User: The target is a NERD domain-containing protein from Bacteria candidate phyla, with this sequence: MTQELLQVSDIKFKFVNVSEVMEAELKKVVDHQIANKGQTILRKIYSKNIDAKVIIDYTIIKNKSGLYEADFIFTYNGERFVVENHKGFKVASDLVTHAFDKWKRKVLGFWGFLSK

The starting design is a 66-residue minibinder: SLSEEELEEELEAVDDLTLSDLRQMRRLVIRRMGPGLFRGVRTKDELRRAVKRAVREFYREDEAAQ

Computed backbone of the complex, before any changes:
Amino acid sequence: MTQELLQVSDIKFKFVNVSEVMEAELKKVVDHQIANKGQTILRKIYSKNIDAKVIIDYTIIKNKSGLYEADFIFTYNGERFVVENHKGFKVASDLVTHAFDKWKRKVLGFWGFLSK
Amino acid sequence: SLSEEELEEELEAVDDLTLSDLRQMRRLVIRRMGPGLFRGVRTKDELRRAVKRAVREFYREDEAAQ
Repeated sequence: MTQELLQVSDIKFKFVNVSEVMEAELKKVVDHQIANKGQTILRKIYSKNIDAKVIIDYTIIKNKSGLYEADFIFTYNGERFVVENHKGFKVASDLVTHAFDKWKRKVLGFWGFLSK
Repeated sequence: SLSEEELEEELEAVDDLTLSDLRQMRRLVIRRMGPGLFRGVRTKDELRRAVKRAVREFYREDEAAQ
């Protein structure tokens, strides 16, 4: 049985004031989110447009208070969508989980235009 | 084609959109359909309702094209 996971076209990370160990850890959390939560959304996207270009730009910052903030942007066939995530999180993985929940809701809210 | 289930799902998701998101949807709708649905819209609630009308109209156009 071949396991076939749908992928985004590219993920571009930028880390500010985040240790290399934490960077690696957060990239694994993102991969996990895509492999689980993201599969439903990617199936929906690719079933309508197998050639869709889905790019995630994820900037993760550890602020002066030691909390994690981020900008999460997804680009779908050239149209840029911003997932605002300015709330500080003590646990960096919660930031990522929250961002992917927001991503899912935003794809659904714009679906009438994304499906074209 | 878009389904009734997808329409209902999108309309519910629109309730969660921020003002910034609603402004982006307005820009996308205006690009496709012109500005008419947004004439006189001033508040976030009015914008959300106009966006929902645009979504419904888009689904009806999709049905007609099928």

How does it sit on the target?

Advisor: Every structure and binding outcome here comes from computation, not experiment. The binder's first helix lies along target L108, G109 and W111, forming salt bridges to K44 and R105. Its second covers target F81, F110 and F113, with salt bridges to E79 and K106. Its third reaches target G112 and K116.

User: Binder L17, in the loop after helix 1, touches target F110. What does L17->F do?

Advisor: Predicted affinity increases, and this mutant becomes the reference, the design that further substitutions are made in and compared with. F17 touches target G109 as well as F110. The broader ring probably covers this patch better, although binder D21 loses contact with F110 and binder R27 loses its salt bridge to target E79.

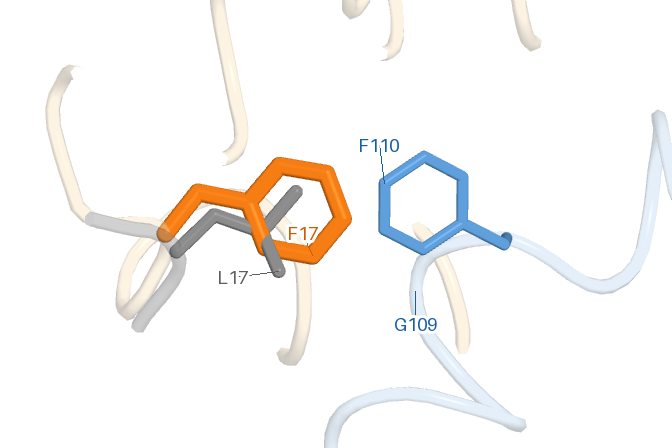
L17->F beside target G109 and F110, with the old side chain gray, the new one orange and target residues blue. Only one of the repeated predictions is pictured each time, with dashes for its possible hydrogen bonds; the description keeps to bonds found in a majority of the models.

User: Binder Q24 in helix 2 hydrogen-bonds to the backbone of target R80 and rests against F81 and F110. What about Q24->F?

Advisor: It is computed to be strongly unfavorable, and the binder can no longer be placed reliably. A phenyl ring cannot make glutamine's hydrogen bond and may be too bulky here.

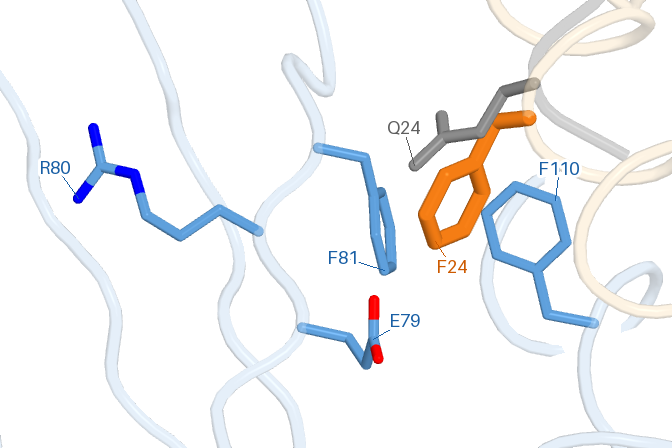
Q24->F with target E79, R80, F81 and F110.

User: In helix 1, binder E10 touches target L108, G109 and W111 and hydrogen-bonds to the G112 backbone. How does E10->D fare?

Advisor: Predicted affinity decreases sharply, with no dependable bound model. Aspartate keeps the charge but is one carbon shorter, which suggests that reach matters.

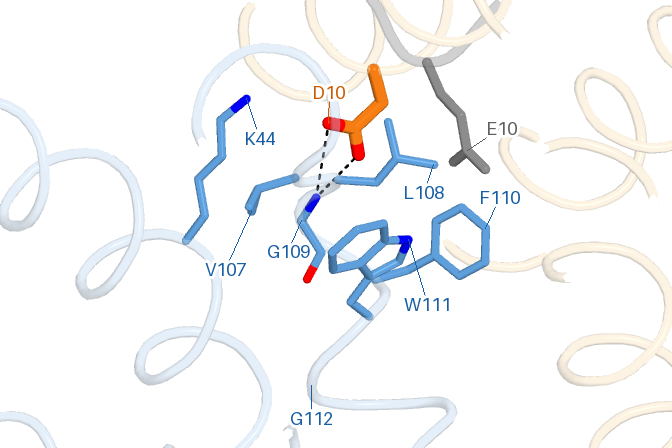
E10->D with target K44 and the stretch from V107 to G112.

User: Binder L28 in helix 2 contacts target E79, F81, F110 and F113. And L28->V?

Advisor: It is expected to reduce affinity greatly. The binding arrangement becomes uncertain. Valine may be too short to reach the aromatic cluster, and its branching near the backbone suits helices less well.

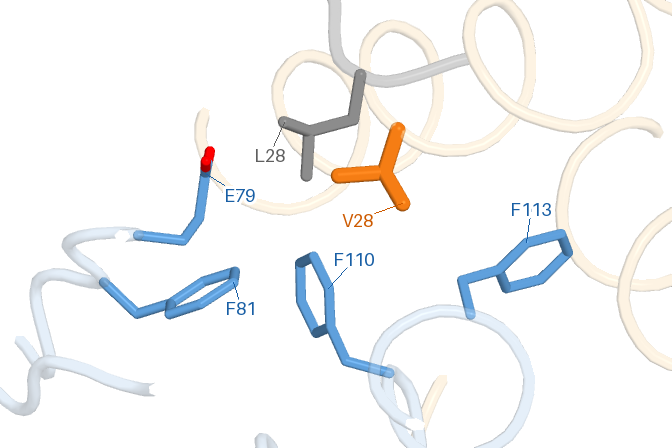
L28->V among target E79, F81, F110 and F113.

User: Binder D21, also in helix 2, forms a salt bridge with target K106. What happens with D21->E?

Advisor: The substitution is computed to be highly unfavorable, and no trustworthy complex emerges. Since the charge is unchanged, the extra length may misplace the carboxylate.

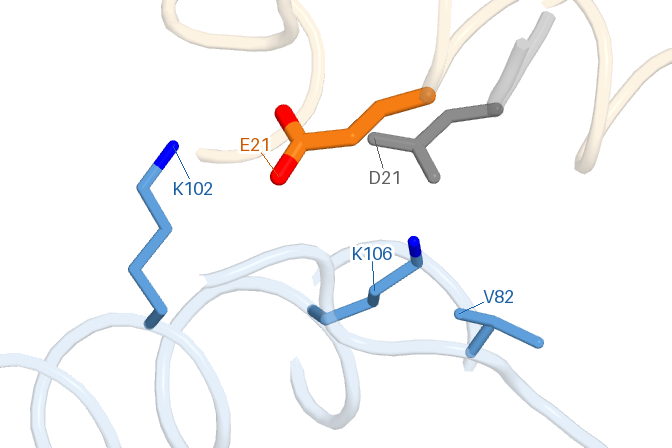
D21->E near target V82, K102 and K106.

User: Binder E6 in helix 1 pairs with target K44. What does E6->G give?

Advisor: A large decrease in predicted affinity, leaving the binder's placement unresolved. Glycine cannot form the salt bridge and may also loosen the helix; this mutant cannot separate those effects.

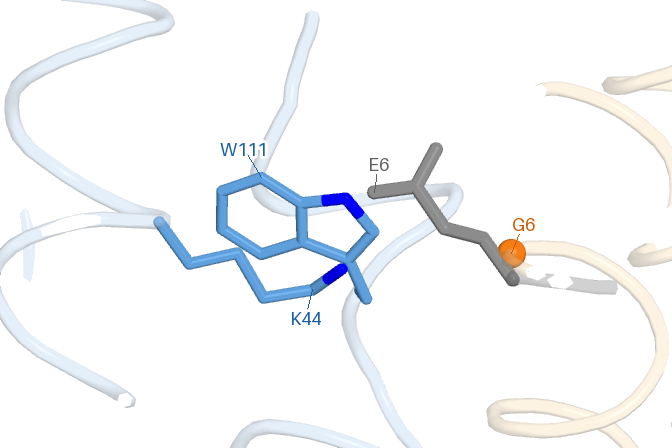
E6->G overlaid on the reference pose, with target K44 and W111.

User: Binder R32 in helix 2 lies against target K116, another positive residue. How about R32->S?

Advisor: It is expected to reduce affinity substantially. S32 hydrogen-bonds to target K116 and touches F113. Binder M25 and V29 also gain contact with F113, while binder L28 loses it and E10 leaves target L108. These contacts do not readily explain so large a drop.

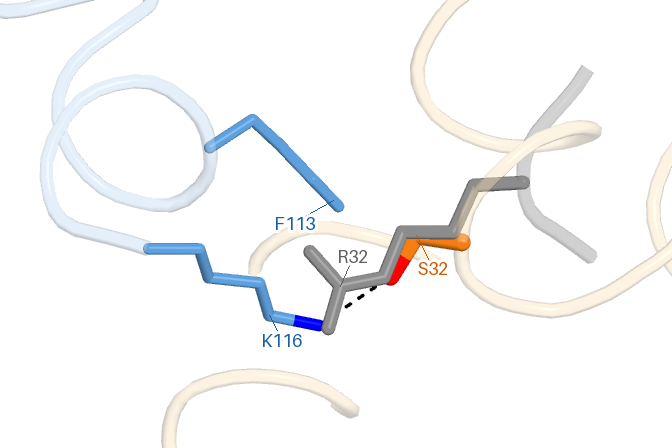
R32->S with target F113 and K116.

User: Its neighbor, binder R31, makes a salt bridge to target E79. What follows from R31->P?

Advisor: Predicted affinity decreases steeply, and the model settles on no clear binding mode. Proline removes the charge and lacks a backbone amide hydrogen, so it probably also distorts helix 2.

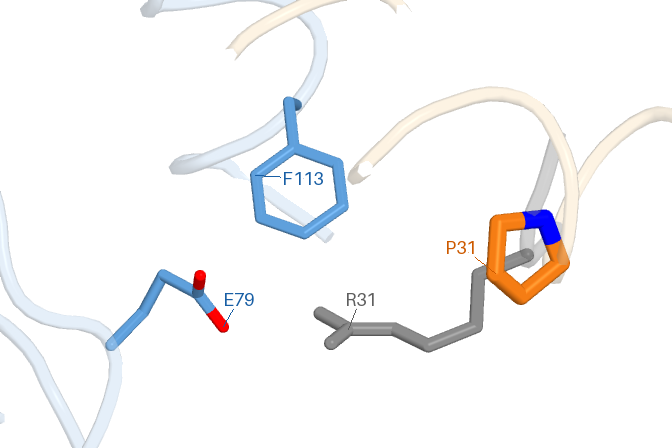
R31->P superimposed on the reference pose, with target E79 and F113.

User: Back at binder D21, the partner of target K106, what about D21->I?

Advisor: This is computed to be very unfavorable, with no reliable placement. Isoleucine cannot pair with lysine. Together with the glutamate mutant, this suggests that both charge and length count.

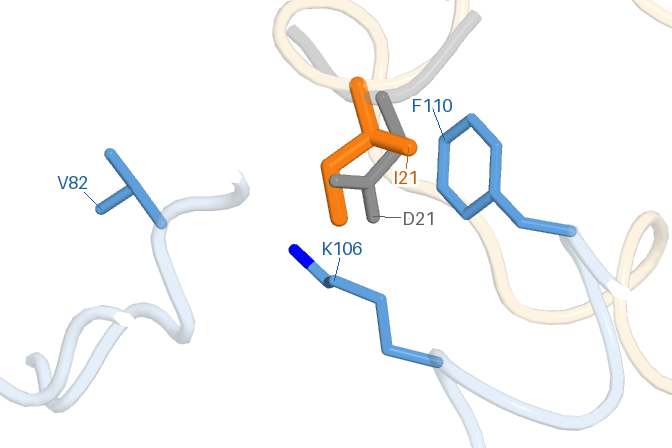
D21->I overlaid on the reference pose, with target V82, K106 and F110.

User: Binder F58 in helix 3 touches target G112 and F113 and has a backbone hydrogen bond with K116. What does F58->A do?

Advisor: It is expected to enhance affinity and joins F17 in the reference. A58 keeps only the contact with target F113. Binder M25 and V29 now reach that ring too, and R32 hydrogen-bonds to the target G112 backbone. Meanwhile, binder E10, V14 and L28 lose contact with target W111, G109 and F113, respectively. Removing the bulky side chain may let F113 settle better against helix 2.

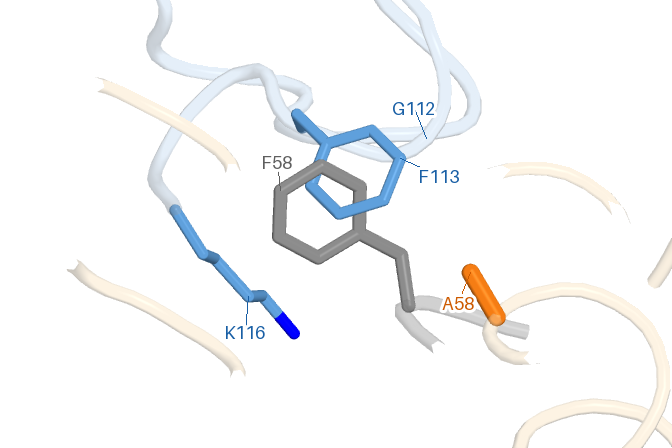
F58->A with target G112, F113 and K116.

User: Binder L2, in the N-terminal loop, leans on target W111. And L2->Y?

Advisor: Predicted affinity increases, so Y2 enters the reference. It still touches target W111, and binder E10 gains a salt bridge to target K44. The tyrosine ring may offer the tryptophan a broader surface.

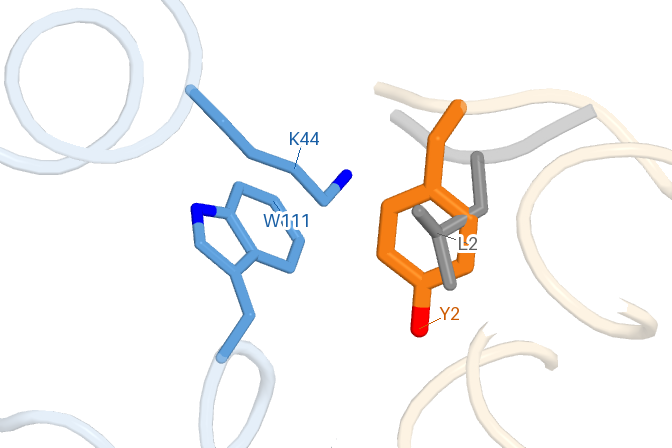
L2->Y with target K44 and W111.

User: Binder R32 now touches target F113 and hydrogen-bonds to the G112 backbone. How does R32->K compare?

Advisor: It is computed to be strongly unfavorable. Lysine retains both interactions, so the contacts leave this unexplained. Given the serine mutant too, arginine's flat guanidinium group may matter more than charge alone.

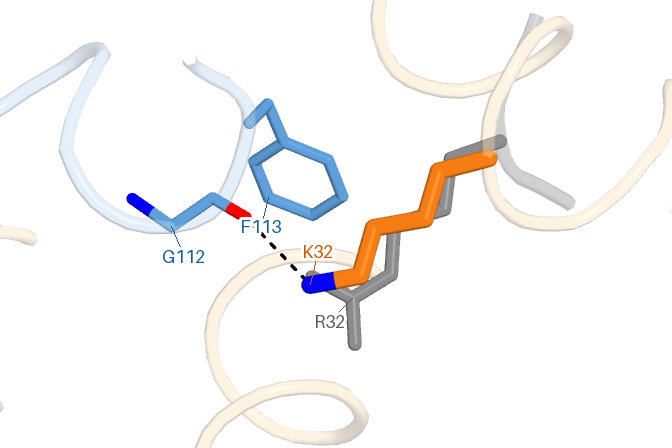
R32->K beside target G112 and F113.

User: Binder D21 still sits against target K106 in a salt bridge. What about D21->R?

Advisor: Predicted affinity decreases greatly, and the bound arrangement is uncertain. Arginine probably repels the lysine, consistent with a preference for a short, acidic side chain here.

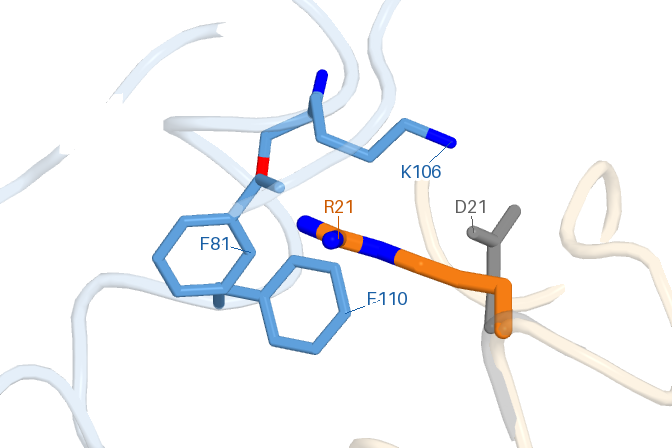
D21->R superimposed on the reference pose, with target F81, K106 and F110.

User: Binder Y2 contacts target W111. What happens with Y2->R?

Advisor: The substitution is computed to be favorable, and R2 replaces Y2 in the reference. Its partner is still target W111, so no new contact explains the gain. Tyrosine and arginine both carry flat groups that leucine lacks, and arginine might add a cation–pi attraction to the ring.

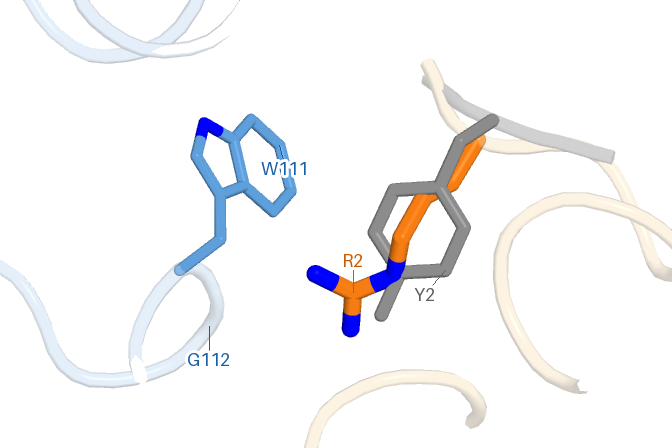
Y2->R with target W111 and G112.

User: Binder V29 in helix 2 rests against target F113. What does V29->Y do?

Advisor: It is expected to reduce affinity severely. Y29 only grazes target G112 and F113. Binder M25 loses F113, L28 shifts from target F81 to E79 and F113, and binder R31 gains a salt bridge to E79. The larger ring probably fits poorly and disturbs its neighbors.

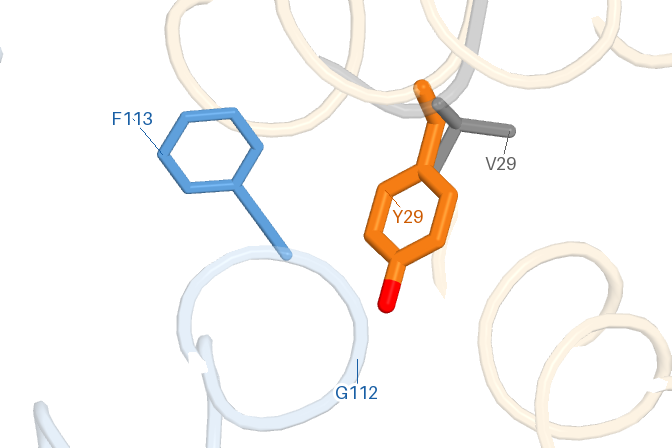
V29->Y beside target G112 and F113.

User: Binder M25 in the same helix touches target F110 and F113. And M25->N?

Advisor: Predicted affinity decreases. N25 keeps target F110 and hydrogen-bonds to the G109 backbone, but loses F113. The new bond apparently does not make up for methionine's nonpolar reach across both rings.

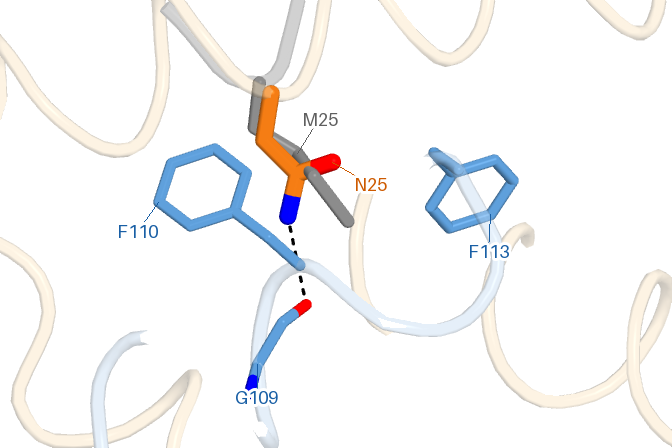
M25->N with target G109, F110 and F113.

User: Which design ranks highest overall?

Advisor: The one combining L2->R, L17->F and F58->A. Its predicted affinity is far above that of the start, and its interface is modelled with confidence.

Its sequence is: SRSEEELEEELEAVDDFTLSDLRQMRRLVIRRMGPGLFRGVRTKDELRRAVKRAVREAYREDEAAQ

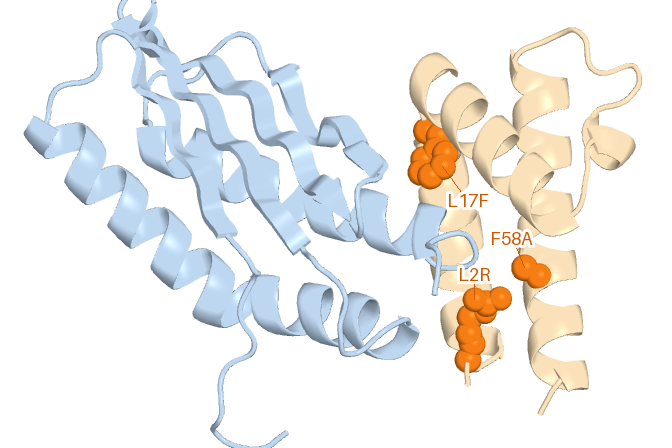
The whole final complex, with the target pale blue, the binder pale orange and side chains that differ from the start as orange spheres.

User: What does this target want from a binder?

Advisor: The predictions favor well-fitted nonpolar cover for target F81, F110 and F113, supplied by binder F17, M25, L28 and V29, with a small alanine at 58. Around that core, they favor polar side chains of particular length and shape: binder E6 and E10 for target K44, D21 for target K106, Q24 for the target R80 backbone and R32 for the target G112 backbone. Against target W111, arginine at binder position 2 ranks above tyrosine and leucine.

They disfavor aromatic bulk at binder positions 24 and 29, shorter side chains at 25 and 28, and glycine or proline in place of the helical salt-bridge residues E6 and R31. Preserving charge is no guarantee either: E10->D, D21->E and R32->K are each expected to reduce affinity greatly.